The target is a LytTr DNA-binding domain-containing protein from Spirosomataceae.

Target sequence: MTRTKYPESKEILCLQADVNYTIFHLIGGRKMISSSTLKRYVESPNFKSFLQINRGTLVNPNYIRKVISIGNQKHIILNNGQEVLVSRRRLTVLDNLKN

Starting nanobody binder, numbered sequentially along the chain: QVQLQESGGGLVQAGGSLRLSCAASERTSSTYNMGWFRQGPGKEREFAAAIFRRGGSTYYADSVKGRFTISRDNDKNTVYLQMNSLKPDDTAVYYCAALRSDFIVIVGYKLDADYWGQGTQVTVSS

Computed backbone of the complex, before any changes:
Amino acid sequence: MTRTKYPESKEILCLQADVNYTIFHLIGGRKMISSSTLKRYVESPNFKSFLQINRGTLVNPNYIRKVISIGNQKHIILNNGQEVLVSRRRLTVLDNLKN
Amino acid sequence: QVQLQESGGGLVQAGGSLRLSCAASERTSSTYNMGWFRQGPGKEREFAAAIFRRGGSTYYADSVKGRFTISRDNDKNTVYLQMNSLKPDDTAVYYCAALRSDFIVIVGYKLDADYWGQGTQVTVSS
Repeated sequence: MTRTKYPESKEILCLQADVNYTIFHLIGGRKMISSSTLKRYVESPNFKSFLQINRGTLVNPNYIRKVISIGNQKHIILNNGQEVLVSRRRLTVLDNLKN
Repeated sequence: QVQLQESGGGLVQAGGSLRLSCAASERTSSTYNMGWFRQGPGKEREFAAAIFRRGGSTYYADSVKGRFTISRDNDKNTVYLQMNSLKPDDTAVYYCAALRSDFIVIVGYKLDADYWGQGTQVTVSS
């Protein structure tokens, strides 16, 4: 299959759900959209190293610039400046980043 | 093999409406993800709207969301773009495209669709 190819993981900052499809945020400000839901990528071995920080967002930990706290909530800032809330029930996904 | 022919372009006053059609060769509209792209004067070609073959979900560029509607009629092998509330900035050559890939570039990349139509001019006067 010559025309269906995932971007390489090193090019991907995060995947975001958008209704029934997934937006790939790539380096260089590029974006791609997939007709598959985020669930497909969450369950894919190709994204095993990525962190699901909320129901709709799967991030590449290599592109996390910093984690900030605002009150009792945590936010991830990606290298492209995107700010993403970490859902309360998923805070433990950050444990390996801090330690 | 895949042939795409746009029609329905023309001159329209700001605030007006146009409906573009893309007639495709047999089974193309149900076999491929379909899209509309546009190229304004002095600009690069940019994404406007897409309709996915699986599930028929649609996606729109921010600049046209709420004003444009993409649709298809698989029995006629035709894809449509209903354009409402047109603005002078919508002036462009509009291209129909067919893509085998489940991925569509929407920002920051020159599109390399598998098949392109020849385009239809839309001109919106103030």

Every structure and binding outcome here is a computed prediction, with no measurement behind it.

## Design 1

The binder's Ile104, in CDR3, forms a backbone hydrogen bond with the target's Ile33. Is predicted binding weaker or stronger with Ile104Leu?

Weaker, with no reliable pose. Isoleucine branches close to the backbone, which may favor the extended shape this bond needs.

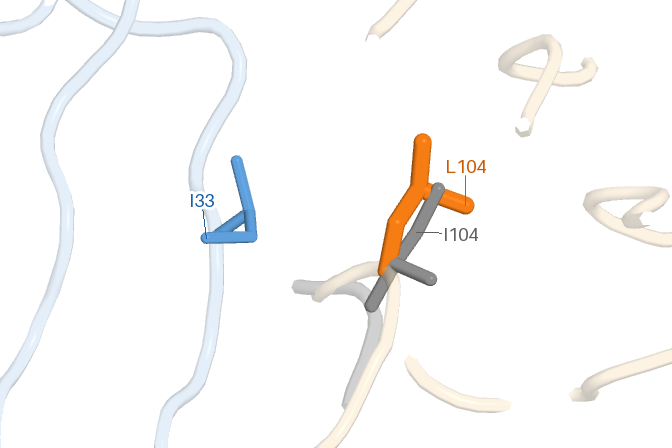
Ile104Leu near the target's Ile33, with the old side chain gray, the new one orange and target residues blue. Throughout, dashed lines are the polar contacts of just the one model drawn; only those that persist from model to model count as bonds in the text.

## Design 2

Gly108, in CDR3, only grazes the target's Arg30. Would Gly108His be a step backward?

Yes, predicted binding worsens, and the binder's placement becomes uncertain. The loop may need glycine's flexibility or small size.

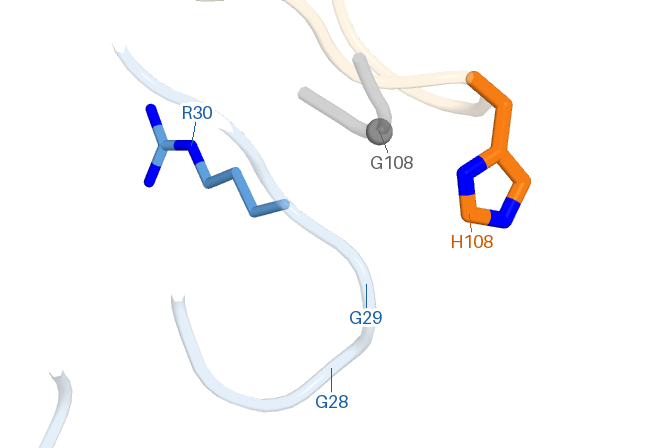
Gly108His near the target's Gly28, Gly29 and Arg30.

## Design 3

Phe103, in CDR3, rests against the target's Tyr6, Phe24, Met32 and Ser34. Would the binder hold on more firmly with Phe103Leu?

Yes, far more firmly in the prediction, and this becomes the baseline. Leucine keeps the same partners, while the binder's Ile106 now also reaches the target's Met32. A smaller hydrophobic side chain probably settles into this patch more easily.

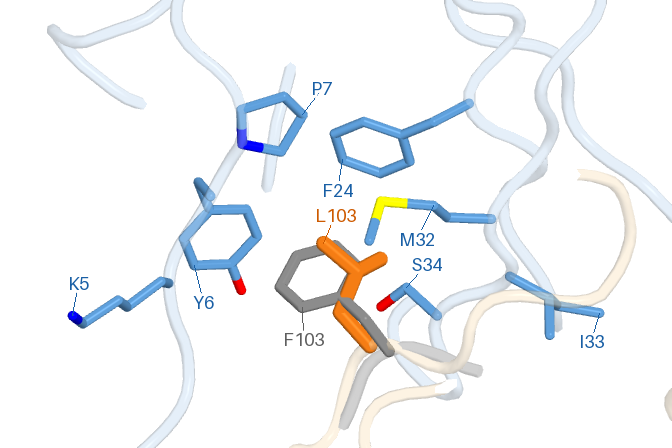
Phe103Leu among the target's Tyr6, Phe24, Met32 and Ser34.

## Design 4

Tyr59, in CDR2, lies against the target's Tyr21 and Ile33. Is Tyr59Thr a gain, a loss or neutral?

A predicted loss. Threonine still touches Ile33 but appears too short to reach Tyr21.

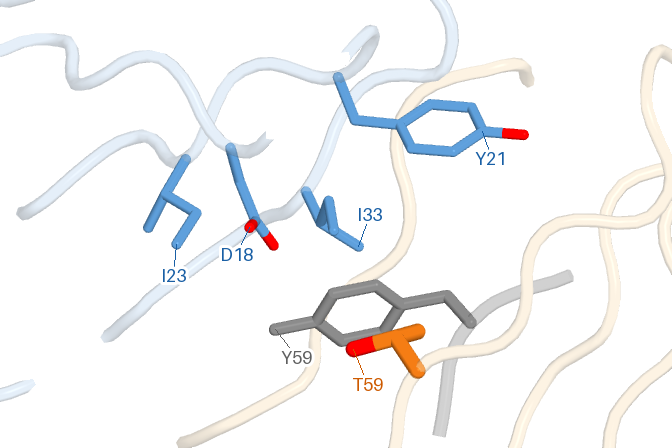
Tyr59Thr near the target's Asp18, Tyr21 and Ile33.

## Design 5

The binder's Leu103 nestles among the target's Tyr6, Phe24, Met32 and Ser34. Would Leu103Tyr strengthen the grip?

No, the predicted grip is much weaker, and no dependable pose emerges. Restoring a ring and adding a hydroxyl may crowd this largely hydrophobic patch.

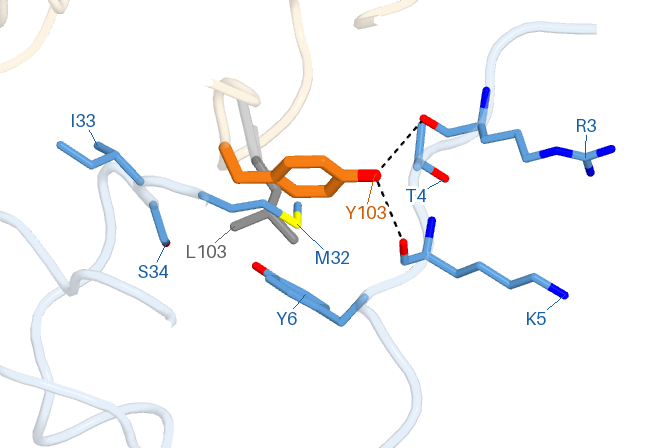
Leu103Tyr near the target's Tyr6, Met32 and Ser34.

## Design 6

The binder's Tyr59 spans the target's Tyr21 and Ile33. Is Tyr59Leu harmful or helpful?

Very harmful, the prediction suggests. Leucine touches both residues, but the binder's Ile106 loses contact with the target's Met32. Hydrophobic contact alone seems a poor replacement for tyrosine's flat ring and hydroxyl.

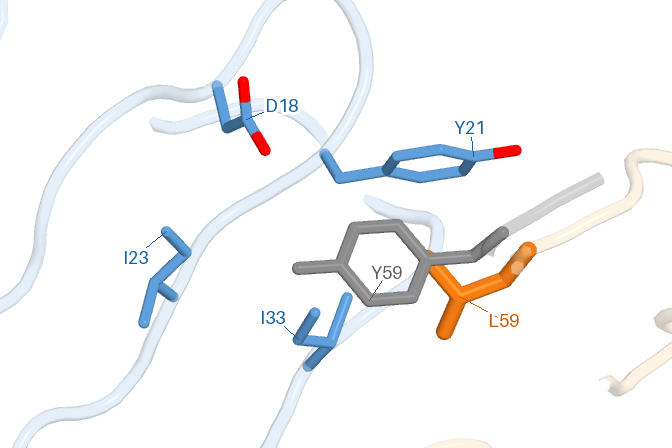
Tyr59Leu beside the target's Tyr21 and Ile33.

## Design 7

Ile106, in CDR3, pairs its backbone with the target's Lys31 and leans on Lys31, Met32 and Ile33. Does Ile106Tyr make binding weaker or stronger?

Far weaker, as modelled, with no trustworthy pose. A bulky ring may not fit where the loop runs so close to the target's strand.

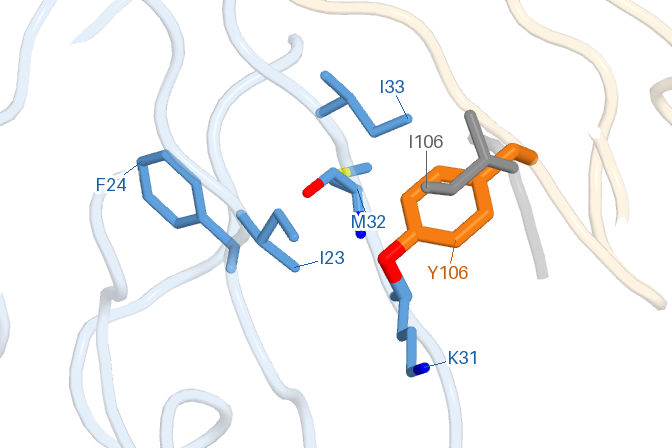
Ile106Tyr near the target's Lys31, Met32 and Ile33.

## Design 8

Ser57, in CDR2, touches the target's Tyr21 and hydrogen bonds to it. Would Ser57Asn set the binder back?

No, the prediction is more like standing still, and the baseline keeps serine. Asparagine retains the contact without the hydrogen bond, suggesting that this bond contributes little.

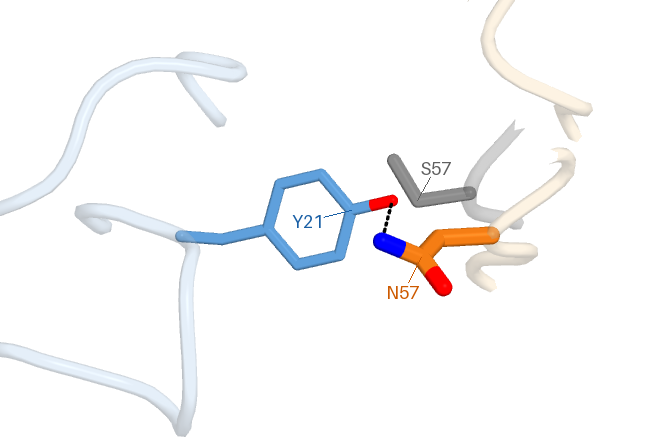
Ser57Asn beside the target's Tyr21.

## Design 9

The binder's Leu103 sits in the patch around the target's Phe24, and its Ile106 lies along the target's Lys31 to Ile33. With Leu103Pro and Ile106Val together, would it hold more firmly?

No, far less firmly by prediction, and its position is unresolved. Proline could distort the loop and valine could shrink its packing surface, but their effects cannot be separated.

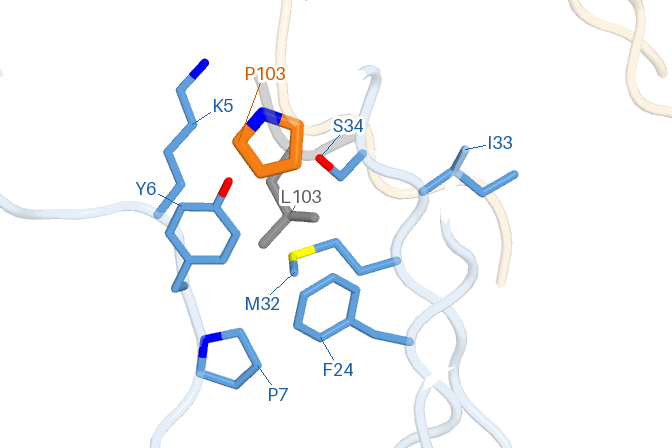
Leu103Pro among the target's Tyr6, Phe24, Met32 and Ser34.

## Design 10

The binder's Tyr59 contacts the target's Tyr21 and Ile33. Does Tyr59Arg count as a gain, a loss or neutral?

A large predicted loss. Arginine keeps both contacts and forms a salt bridge with the target's Asp18, while the binder's Asp102 gains a backbone bond to the target's Ser35. However, the binder's Thr58 loses its backbone hydrogen bond to Tyr21. The new charge pair apparently cannot make up for a poorer fit of CDR2.

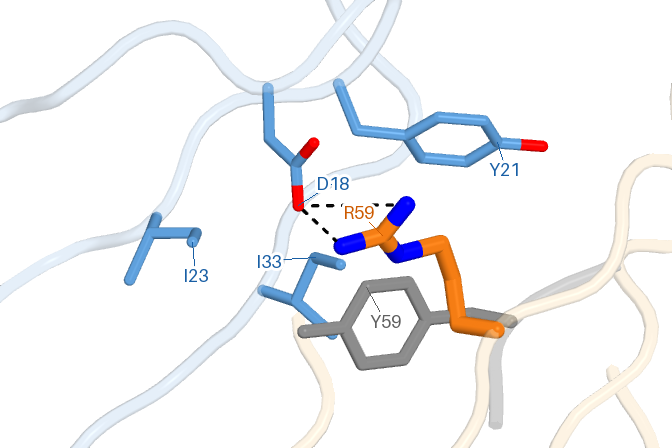
Tyr59Arg near the target's Asp18, Tyr21 and Ile33.

## Design 11

Arg100, in CDR3, touches the target's Arg3, bringing positive charges together. Would Arg100Asp tighten the grip?

Yes, it strengthens predicted binding and joins Leu103 in the baseline. Aspartate touches the target's Thr2. No salt bridge appears, so relief of charge repulsion is the likely benefit.

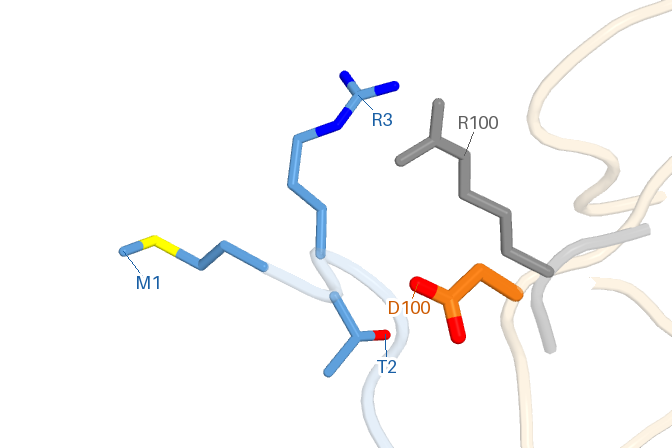
Arg100Asp near the target's Met1, Thr2 and Arg3.

## Design 12

Phe52, in CDR2, rests on the target's Tyr21 and Ser35. Does Phe52Tyr help or harm?

It is predicted to do considerable harm. Tyrosine has the same partners, so the contacts do not explain the drop. Its hydroxyl may be awkward to bury.

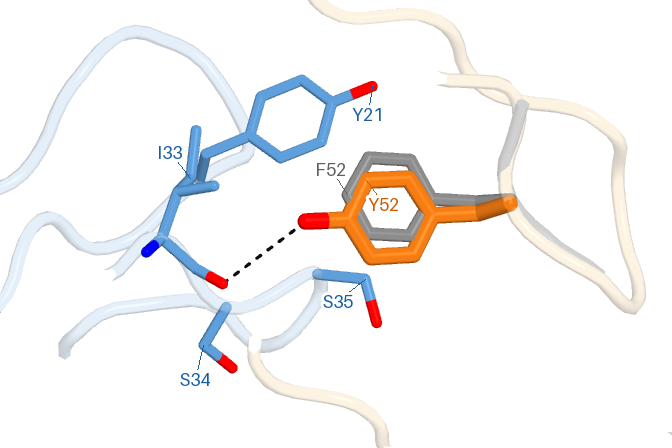
Phe52Tyr beside the target's Tyr21 and Ser35.

## Design 13

The binder's Phe52 bridges the target's Tyr21 and Ser35. Is binding weaker or stronger with Phe52Ile?

Much weaker, as computed. Isoleucine touches only Tyr21, and the binder's Leu103 slips off the target's Met32. The binder's Ser57, Asp102 and Ile104 gain contacts with the target's Tyr21, Ser35 and Ile33 respectively, but these seemingly cannot replace the ring's packing.

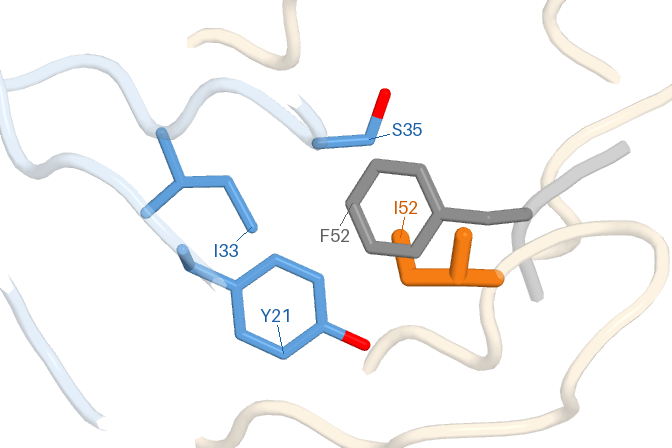
Phe52Ile near the target's Tyr21, Ile33 and Ser35.

## Design 14

Val105, in CDR3, sits against the target's Met32. Would Val105Ile be a step backward?

Yes, modelled binding declines. Isoleucine still touches Met32, and the contacts offer no explanation.

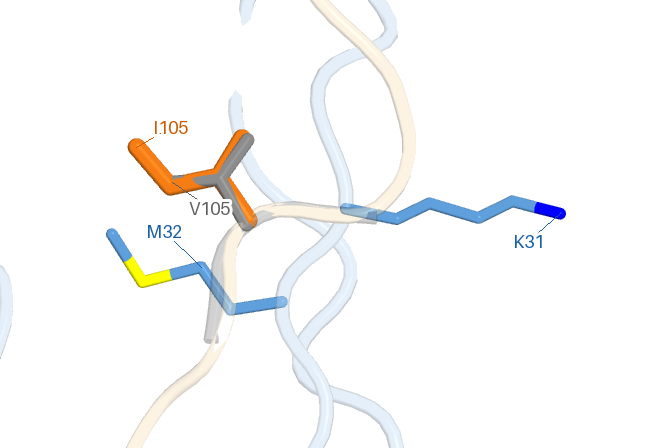
Val105Ile near the target's Lys31 and Met32.

## Design 15

The binder's Tyr59 covers the target's Tyr21 and Ile33, while its Ile104 pairs with Ile33 through the backbone. Would Tyr59Phe with Ile104Arg give a firmer hold?

No, the predicted hold is far looser, with no credible pose. The missing hydroxyl or the new charge within the paired strand could be responsible, and neither substitution is tested alone.

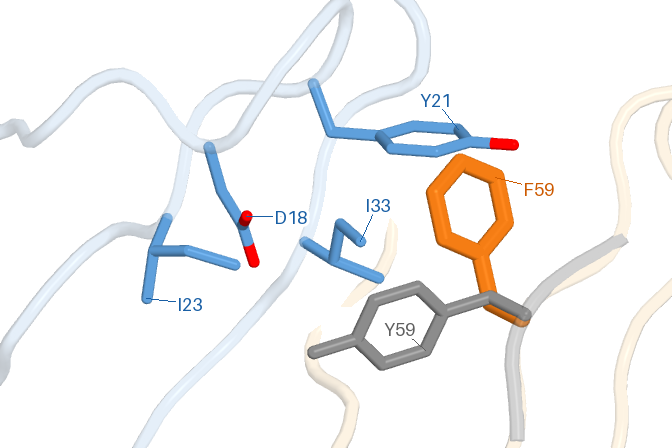
Tyr59Phe, laid onto the earlier design's pose, near the target's Asp18, Tyr21 and Ile33.

## Design 16

The binder's Phe52 meets the target's Tyr21 and Ser35. Gain, loss or neutral for Phe52Thr?

A predicted loss, though milder than with tyrosine or isoleucine. Threonine touches only Tyr21. The binder's Ser57 gains hydrogen bonds to the target's Asn20 and Tyr21, and its Asp102 gains one to Ser35, which may partly offset the missing ring.

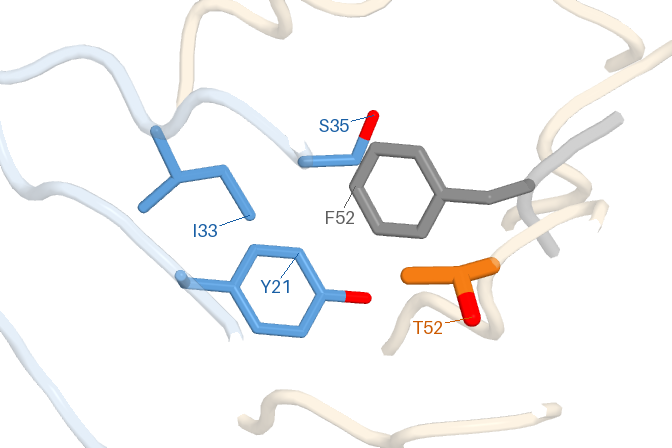
Phe52Thr near the target's Tyr21, Ile33 and Ser35.

## Design 17

In CDR3, Val105 contacts the target's Met32, and Tyr109 just brushes the target's Arg30. Would Val105Gln with Tyr109Pro strengthen the grip?

Yes, predicted binding improves, and both substitutions enter the baseline. The contacts stay much the same and do not account for the gain. Glutamine may suit a partly exposed site, or proline may steady the loop, but neither can be credited alone.

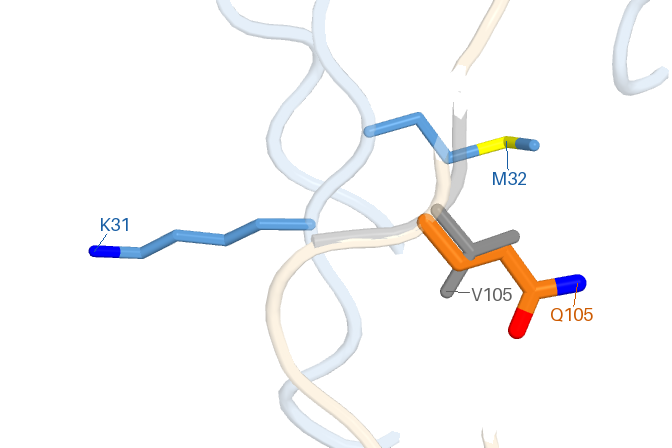
Val105Gln near the target's Lys31 and Met32.

## Design 18

The binder's Tyr59 now hydrogen bonds to the target's Asp18 as well as touching Tyr21 and Ile33. Its Leu103 still meets the target's Tyr6, Phe24, Met32 and Ser34. Is Tyr59Leu with Leu103Met harmful or helpful?

Strongly harmful, according to the prediction. Both new residues keep their packing partners, but the bond to Asp18 disappears. Tyr59Leu alone was already costly on an earlier baseline, so it may explain the drop, leaving methionine's effect unknown.

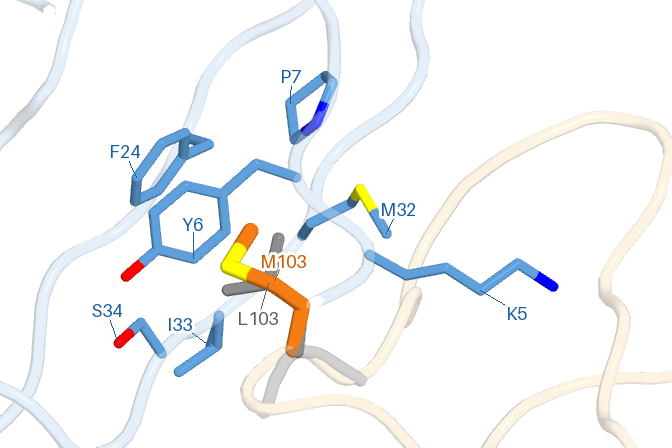
Leu103Met among the target's Tyr6, Phe24, Met32 and Ser34.

## The resulting binder

Design 17 is the best overall, carrying Arg100Asp, Phe103Leu, Val105Gln and Tyr109Pro. Its predicted binding is far better than the starting binder's, and its interface is modelled with confidence.

Final sequence: QVQLQESGGGLVQAGGSLRLSCAASERTSSTYNMGWFRQGPGKEREFAAAIFRRGGSTYYADSVKGRFTISRDNDKNTVYLQMNSLKPDDTAVYYCAALDSDLIQIVGPKLDADYWGQGTQVTVSS

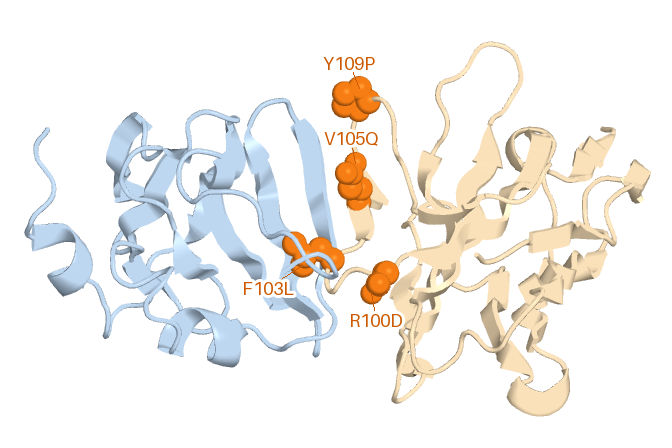
The whole final complex, with the target pale blue, the binder pale orange and side chains that differ from the start as orange spheres.

## What this target wants

The predictions favor a CDR3 that runs alongside the target's strand, with the binder's Ile104, Ile106 and Val107 making backbone hydrogen bonds to the target's Ile33 and Lys31. Isoleucine remains the preferred side chain at 104 and 106, as does glycine at 108. Position 103 favors leucine over an aromatic ring against the target's Tyr6, Phe24, Met32 and Ser34. Gln105 and Pro109 are supported only as a pair.

Nearby, the predictions favor acidic binder residues. Asp100 avoids repelling the target's Arg3, which it touches in the final model. The unchanged Asp102 hydrogen bonds to the target's Tyr6 and forms a salt bridge with its Arg40.

In CDR2, they favor aromatic rings around the target's Tyr21: phenylalanine at 52, reaching Ser34 and Ser35, and tyrosine at 59, covering Ile33 and bonding to Asp18. The binder's Thr58 adds a backbone bond to Tyr21, and position 57 accepts serine or asparagine.

The changes to avoid, on these predictions, are removing either CDR2 ring, adding a hydroxyl at 52, placing bulky rings at 103 or 106, and keeping a positive charge at 100.